# Tuning a minibinder against a TPM domain-containing protein

The target is a TPM domain-containing protein from Betaproteobacteria.

Target sequence: MAELSKNQRLWKHFTTTRRVVTRALPDESMALVEKSIGMAERGSSGQVRLVVECHWPLLHVAQQSARSRALEWFSHLRVWDTEYNNGVLIYLLFAERDVEILADRGFNGKVSAAQWEAICQLMESNFREGRFDNGLAEGVAAIGDLLRQHFPADMGKNEQPDRPLIV

Starting binder: DDAEEFEELFRELRELAEMLGGDGIIIKMRVRLRGEEPTYVNVNWPDDADPDEKRRFIERALREVYDEVEVSVRRA

Predicted starting complex, target first:
Amino acid sequence: MAELSKNQRLWKHFTTTRRVVTRALPDESMALVEKSIGMAERGSSGQVRLVVECHWPLLHVAQQSARSRALEWFSHLRVWDTEYNNGVLIYLLFAERDVEILADRGFNGKVSAAQWEAICQLMESNFREGRFDNGLAEGVAAIGDLLRQHFPADMGKNEQPDRPLIV
Amino acid sequence: DDAEEFEELFRELRELAEMLGGDGIIIKMRVRLRGEEPTYVNVNWPDDADPDEKRRFIERALREVYDEVEVSVRRA
């Protein structure tokens, strides 16, 4: 597939307003995803955060990558601040349907880059078909499986808010 | 709010058009929220897109927010 031109990318950011995003992910969809995050964290000591960014400032579109932006959100939300360094951020740049997963250092040597990429592909394939809440829920569930596999926990402590953000 | 989001986007679009320069299409937008003054955006944009497709694309997005939307796109 041909990559979007810089012009095409810019206009996708211009037109992907918050309203467009909240129509695609209305309150009931976000509530479903929030519930999925809670379920994914059940039985583990880890945390999952979700950020949906609608678009970037247009002046940044040509000069910033989704991964670098995801790293900023990872730091800002203190996803690194977990007992076992097992926080995971899902970052969706809605304007480009682009997903980045950032997993903290506790996953080093446990989950390969290919495994993370497969989860991104699962989510993005749903997004291409307009199934945003399903794509997010499935991605979150897959991450939950990894958390239970590698970081099982005694019942019952929530360390961070589960609430997804649309920004 | 939604209109504030577009006001920032309009500002950035004007700045980018000035930085990029060149000819392509001329985009004119007039948008208004009921009871407020209209906002006008006029830019020359270095784009070889079909003007009618670009116009419809922009109109669709603006109509989600503004009560009145007029967009014209033509080749420079």
């Amino acid at each position: 597939m041909a990559e979007l031109s810089k012009n095409q990318r810019l206009w996708k950011h211009f037109t992907t307003t918050r309203r467009v995003v909240t129509r695609a992910l209305p309150d009931e969809s976000m509530a479903l995803v929030e519930k999925s995050i809670g379920m994914a964290e059940r039985g583990s000591s880890g945390q999952v955060r979700l950020v949906v960014e609608c678009h970037w400032p247009l002046l940044h579109v040509a000069q910033q990558s989704a991964r670098s932006r995801a790293l900023e959100w990872f730091s800002h939300l203190r996803v690194w601040d977990t007992e076992y360094n097992n926080g995971v951020l899902i970052y969706l740049l809605f304007a480009e349907r682009d997903v980045e997963i950032l997993a903290d250092r506790g996953f080093n040597g446990k989950v390969s880059a290919a495994q993370w990429e497969a989860i991104c592909q699962l989510m993005e394939s749903n997004f291409r078909e307009g199934r945003f809440d399903n794509g997010l829920a499935e991605g979150v569930a897959a991450i939950g499986d990894l958390l239970r596999q590698h970081f099982p926990a005694d019942m019952g402590k929530n360390e961070q808010p589960d609430r997804p953000l649309i920004v | 709010d939604d209109a504030e989001e577009f006001e920032e986007l309009f500002r950035e679009l004007r700045e980018l058009a000035e930085m990029l320069g060149g000819d392509g299409i001329i985009i004119k937008m007039r948008v208004r929220l009921r009871g407020e003054e209209p906002t006008y955006v006029n830019v020359n944009w270095p784009d070889d897109a079909d003007p009618d497709e670009k116009r419809r694309f922009i109109e669709r997005a603006l109509r989600e927010v503004y009560d009145e939307v007029e967009v014209s796109v033509r080749r420079a």

Every structure and every effect on binding described here comes from computation, not from experiment.

## W45->S and D47->A

Q: Binder W45, on strand 2, hydrogen-bonds to target N7 and rests against target L10 and W11. Binder D47, in a loop, also touches N7. What happens when both shrink?

A: The pair is predicted to be strongly deleterious. No reliable binding arrangement emerges, plausibly because serine cannot cover the hydrophobic target W11. The starting binder remains the parent sequence, which changes only when a candidate improves on it.

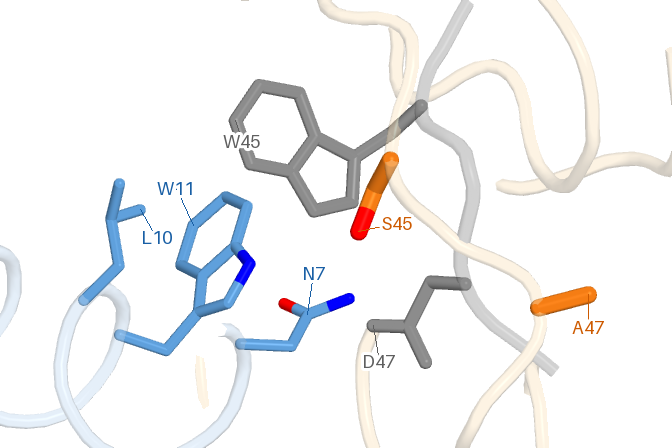
W45->S and D47->A, overlaid on the parent's pose near target N7, L10 and W11, with old side chains gray, new ones orange and target residues blue. Throughout, dashed lines are the polar contacts of just the one model drawn; the text goes by what most predictions agree on, which may be fewer bonds.

## E15->I and W45->N

Q: Binder E15, on helix 1, lies against target L59, while W45 meets target N7, L10 and W11. How do isoleucine and asparagine fare in their places?

A: This candidate is predicted to be severely damaging, and its placement is uncertain. Asparagine can hydrogen-bond but offers target W11 little nonpolar surface, which may matter, although I15 could share the blame.

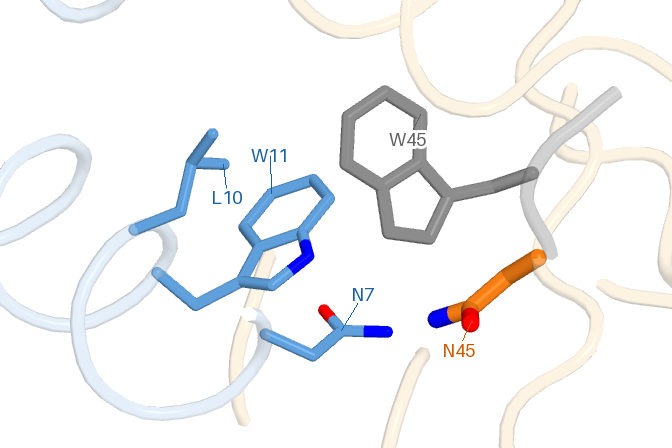
W45->N, overlaid on the parent's pose beside target N7, L10 and W11.

## E12->M and E15->L

Q: Binder E12 touches target P57 and L58 and hydrogen-bonds to the L58 backbone, while E15 touches target L59. Do hydrophobic replacements suit this patch?

A: Together they are predicted to be highly deleterious, leaving no well-defined complex. Methionine probably cannot replace the glutamate's hydrogen bond: even a greasy patch has polar backbone groups to satisfy.

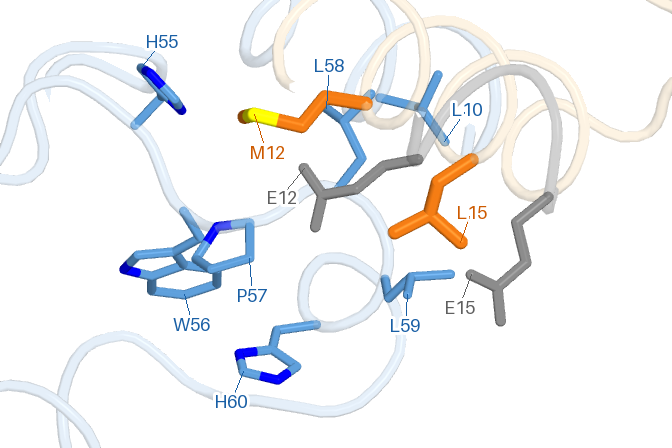
E12->M and E15->L, overlaid on the parent's pose near target P57, L58 and L59.

## E5->Y and V65->D

Q: Binder E5 touches target T17 and hydrogen-bonds to target H55 and the R18 backbone. Binder V65, on helix 2, has no consistent target contact. What follows from tyrosine and aspartate here?

A: The predicted effect is damaging, and the binder cannot be placed reliably. Tyrosine may disrupt the polar contacts, or aspartate may unsettle the binder's own helix.

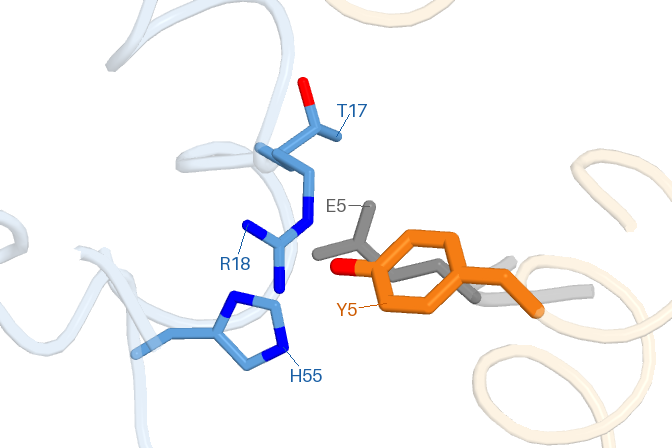
E5->Y beside target T17, R18 and H55.

## F6->H and E64->D

Q: Binder F6 sits against target F14 and T17, and E64 forms a salt bridge with target R23. What do a more polar ring and a shorter acid do?

A: They are predicted to be deleterious. Without a dependable structure the cause is unclear, but histidine may suit target F14 less well, and aspartate may struggle to reach R23.

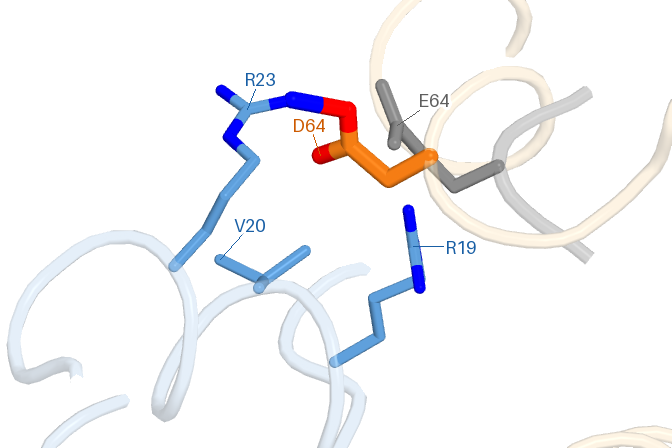
E64->D near target R19, V20 and R23.

## W45->L and F57->M

Q: Binder W45 contacts target N7, L10 and W11, while F57, on helix 2, contacts target W11 and T15. What if both rings give way to nonaromatic, hydrophobic side chains?

A: The exchange is predicted to be beneficial, and both mutations enter the parent sequence. L45 still meets target W11, M57 keeps both partners, and binder D47 gains a hydrogen bond to W11. Leaner side chains may fit around that tryptophan better, though neither mutation can be credited alone.

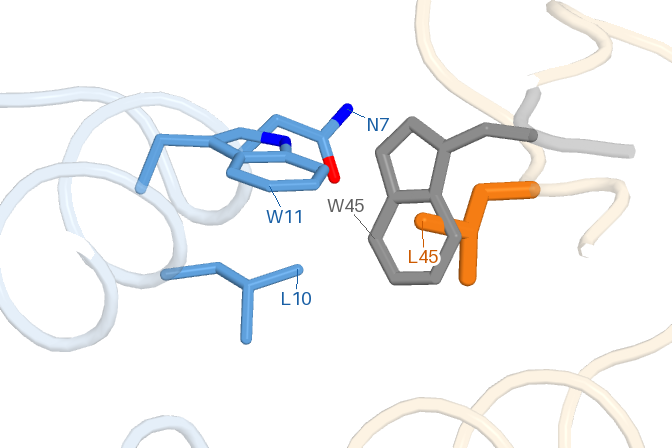
W45->L beside target N7, L10 and W11.

## L45->K and D48->Y

Q: Binder L45 leans on target W11, whereas loop residue D48 has no regular partner on the target. How do lysine and tyrosine compare?

A: This candidate is predicted to be very damaging and has no clear binding mode. Like the serine and asparagine candidates, it suggests that position 45 needs a hydrophobic side chain, although each carries a second mutation.

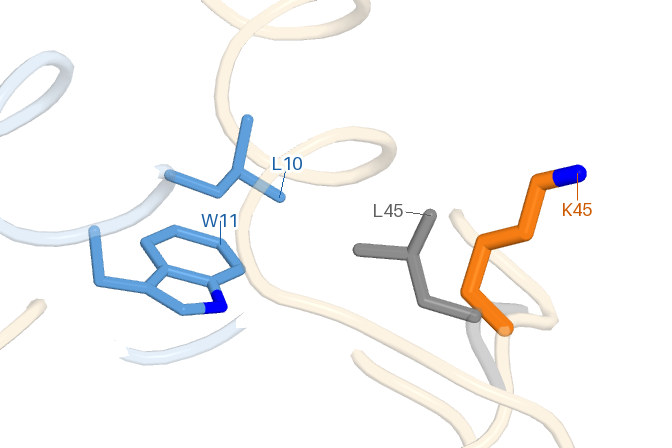
L45->K, overlaid on the parent's pose beside target L10 and W11.

## E5->Q and E12->D

Q: Binder E5 reaches target T17, R18 and H55, and E12 touches target P57 while hydrogen-bonding to the L58 backbone. What comes of neutralizing the first and shortening the second?

A: Though chemically conservative, the pair is predicted to be strongly deleterious. No trustworthy complex results. Aspartate may fall short of the target backbone, and glutamine gives up a negative charge near target R18.

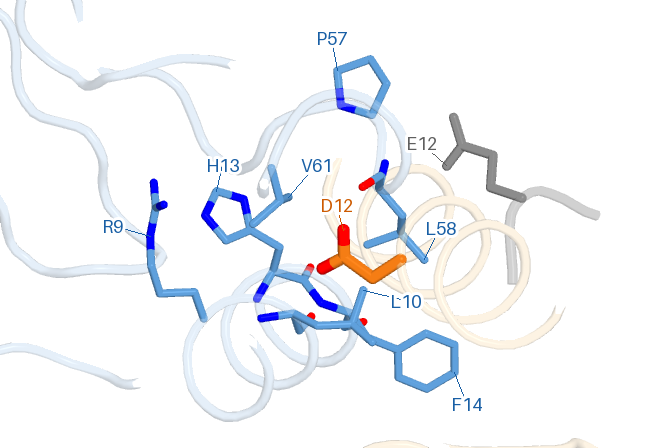
E12->D, overlaid on the parent's pose among target residues including H13, F14, P57 and L58.

## L9->R and M29->I

Q: Binder L9, on helix 1, nestles against target F14, H55 and L58, while M29, on strand 1, only grazes F14. What do arginine and isoleucine bring?

A: They are predicted to be advantageous, and both are carried forward. R9 hydrogen-bonds to target H55 and the backbone of H13, F14 and T16, and lies against F14, T17 and H55. I29 makes no lasting contact. Arginine plausibly suits the exposed carbonyls where the target helix ends, but I29 could also contribute from within the binder.

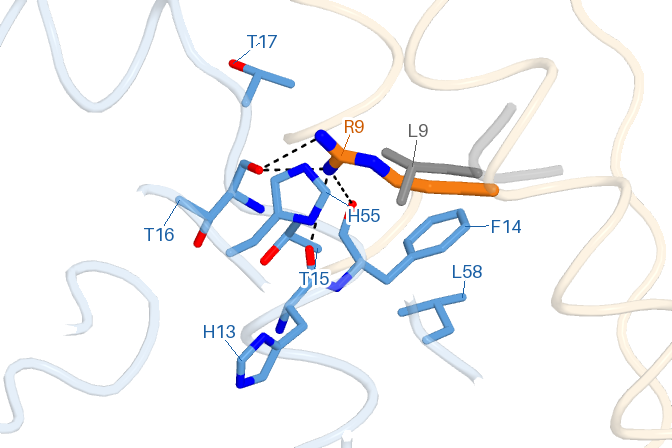
L9->R among target H13, F14, T16, T17, H55 and L58.

## E15->D and D48->Y

Q: Binder E15 rests on target L59, and D48 makes no consistent contact. What happens with a shorter acid at one site and an aromatic ring at the other?

A: A deleterious effect is predicted. D15 loses target L59, and Y48 merely brushes target N7. Binder E12 also loses L59, although M19 picks it up. Disturbed packing around that leucine may account for the decline.

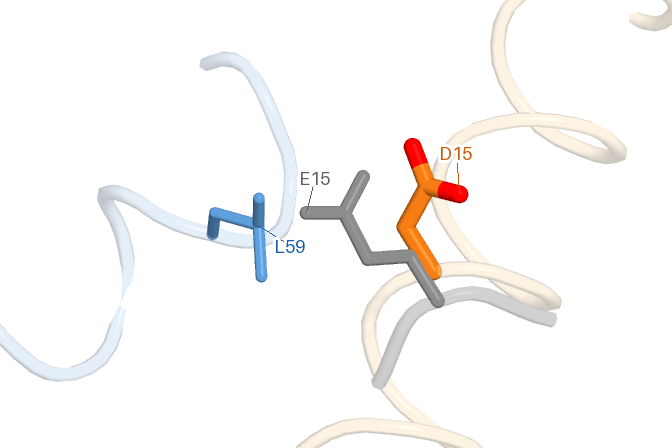
E15->D beside target L59.

## E15->F and L16->M

Q: Binder E15 touches target L59, and its neighbor L16 spans target L10, L58 and L59. How does this leucine patch receive phenylalanine and methionine?

A: The combination is predicted to be severely damaging. F15 keeps L59, but M16 lacks the L58 contact, and binder R9 loses its hydrogen bonds to target T16 and H55. The new shapes may nudge helix 1 out of its preferred fit.

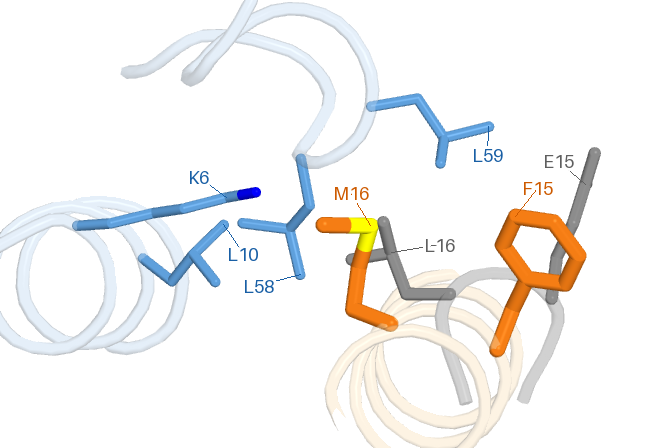
L16->M and E15->F near target K6, L10, L58 and L59.

## E15->H and L16->G

Q: With binder E15 again on target L59, and L16 on target L10, L58 and L59, what do histidine and glycine do?

A: These mutations are predicted to be highly deleterious, and the binder finds no settled position. Glycine has no side chain to cover the leucines and tends to destabilize helices, making it a likely contributor.

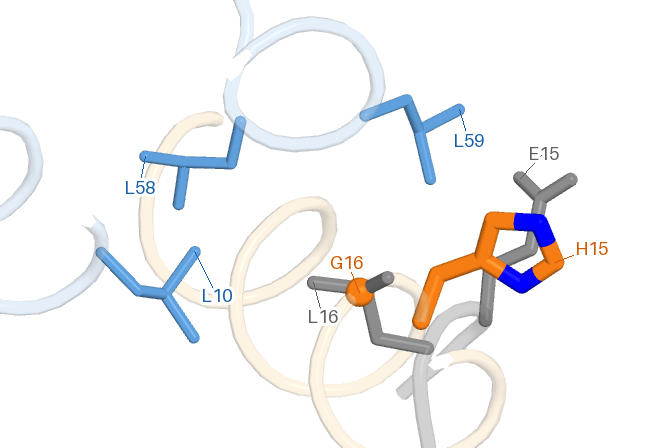
L16->G and E15->H near target L10, L58 and L59.

## F10->A and K54->Y

Q: Binder F10 contacts target F14, and K54, on helix 2, lies along target W11. What results from removing one ring and adding another?

A: The trade is predicted to be strongly damaging. Y54 touches target N7 and W11 and hydrogen-bonds to W11, but A10 hardly reaches F14. The binder shifts, and its R9 loses hydrogen bonds to the target backbone at F14 and T16. The new contacts apparently cannot offset the disruption around F14.

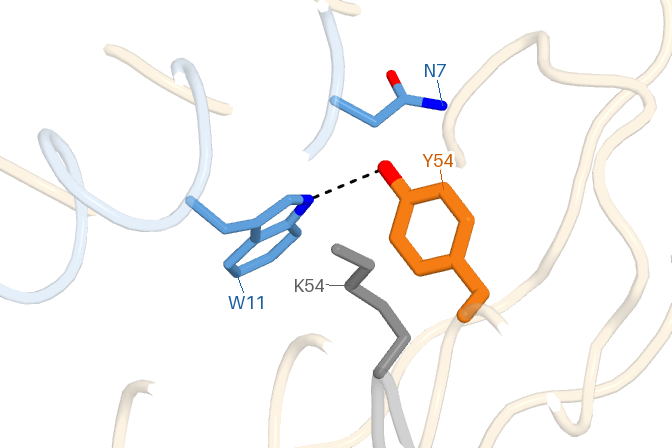
K54->Y beside target N7 and W11.

## L16->I and E64->Y

Q: Binder L16 covers target L10, L58 and L59, while E64 pairs with the charge of target R23. How do isoleucine and tyrosine perform?

A: They are predicted to be neutral, so the parent sequence stays. I16 keeps L58 and L59 but not L10, and Y64 only skims R23. The salt bridge therefore seems dispensable, at least in this combination.

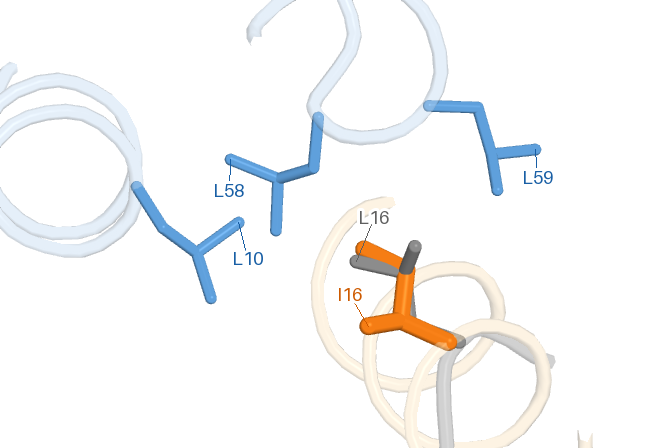
L16->I beside target L10, L58 and L59.

## E5->L and F10->L

Q: Binder E5 now hydrogen-bonds to the backbone of target R18, and F10 meets target F14. What if both become leucine?

A: The result is predicted to be sharply deleterious. Binder L10 still touches F14, but L5 has no stable contact, and binder R9 and E12 lose their backbone partners at target T16 and L58, respectively. Removing one polar anchor may loosen others along helix 1, though the lost ring could also matter.

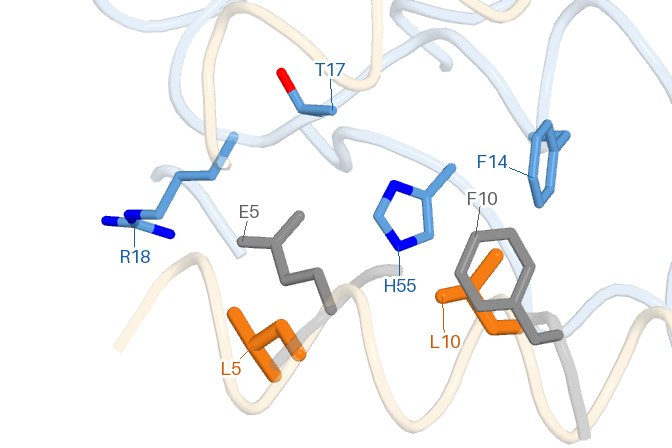
F10->L and E5->L near target F14, T17, R18 and H55.

## E18->R and K54->L

Q: Binder E18, on helix 1, has no persistent target contact, and K54 lies against target W11. What comes of reversing the first charge and removing the second?

A: This candidate is predicted to be beneficial and becomes the parent sequence. Binder R18 stays out of the interface and L54 still touches W11, so the contacts do not explain the gain. Leucine may simply be a better nonpolar neighbor for that ring.

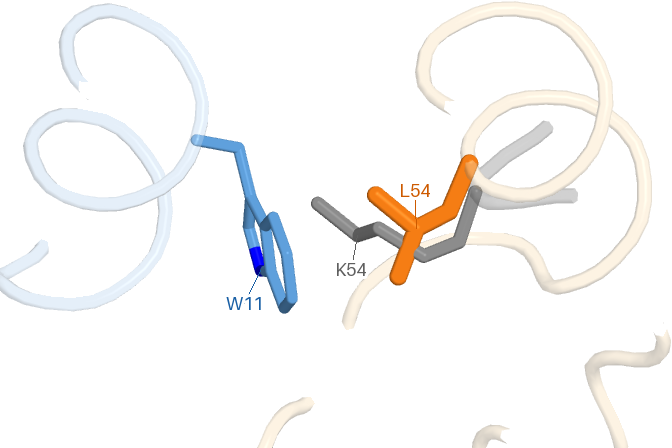
K54->L beside target W11.

## R9->L and D48->N

Q: Binder R9 hydrogen-bonds to target H55 and the H13, F14 and T16 backbone, while D48 grazes target N7. What happens when leucine returns, accompanied by asparagine?

A: The pair is predicted to be tolerated, with no real change, and is not kept. L9 contacts target F14, H55 and L58 without those hydrogen bonds, and N48 still grazes N7. Hydrophobic packing seems a workable alternative here, which cautions against crediting the earlier gain to arginine alone.

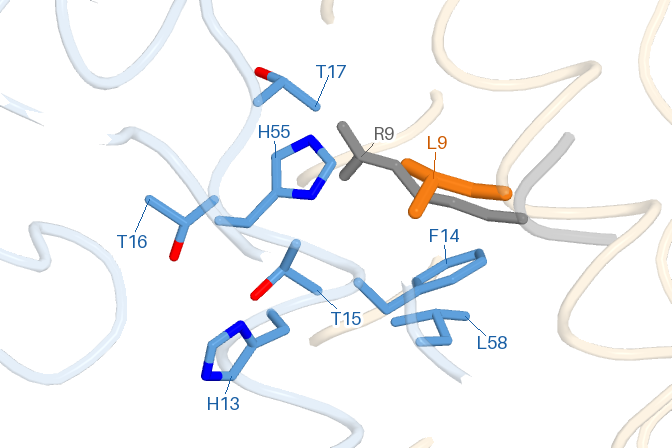
R9->L among target H13, F14, T16, H55 and L58.

## F10->M and E15->P

Q: Binder F10 rests on target F14, and E15 on target L59. How do methionine and proline fare in helix 1?

A: They are predicted to be damaging and are left behind. M10 retains F14, but P15 loses L59, and binder I58 loses F14. Proline probably strains the helix, and methionine may be an imperfect substitute for the ring.

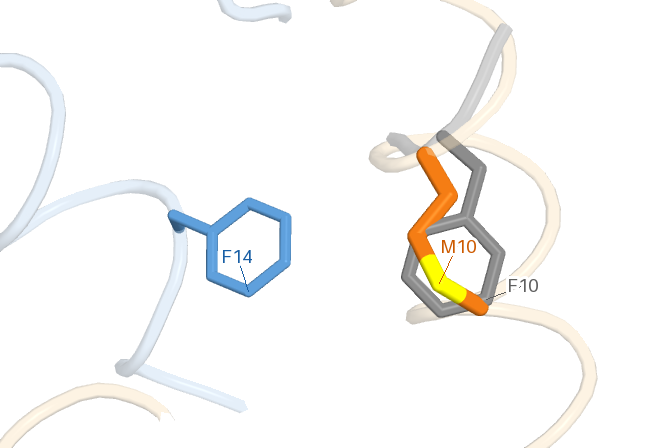
F10->M beside target F14.

## What this target wants from a binder

The best design carries L9->R, E18->R, M29->I, W45->L, K54->L and F57->M. Its interface is confidently modelled, and it is predicted to be far better than the starting binder.

Final binder: DDAEEFEERFRELRELARMLGGDGIIIKIRVRLRGEEPTYVNVNLPDDADPDELRRMIERALREVYDEVEVSVRRA

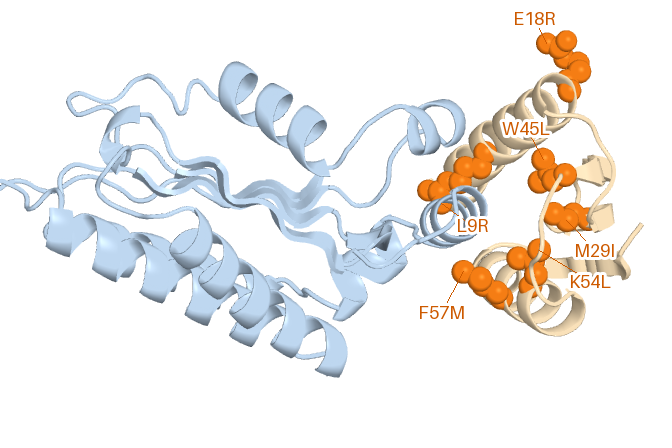
The final complex, with the target pale blue, the binder pale orange and the side chains that differ from the start as orange spheres.

The predictions favor a hydrophobic enclosure for target W11, formed by binder L13, I27, L45, L54, M57 and I58, with a hydrogen bond from D47. Against target F14, they favor keeping the rings of binder F6 and F10. Binder position 9 accepts either arginine, which hydrogen-bonds to the target backbone, or leucine, which relies on packing.

At target L58 and L59, the predictions favor glutamate at binder positions 12 and 15 and leucine or isoleucine at 16. Binder E5 also seems worth keeping, whereas the E64 salt bridge appears optional.

They disfavor polar or charged residues at binder position 45, very small ones at 10 and 16, proline in helix 1, and shortening that helix's interface glutamates or making them hydrophobic. Because every candidate pairs two mutations, each single-position preference remains an inference.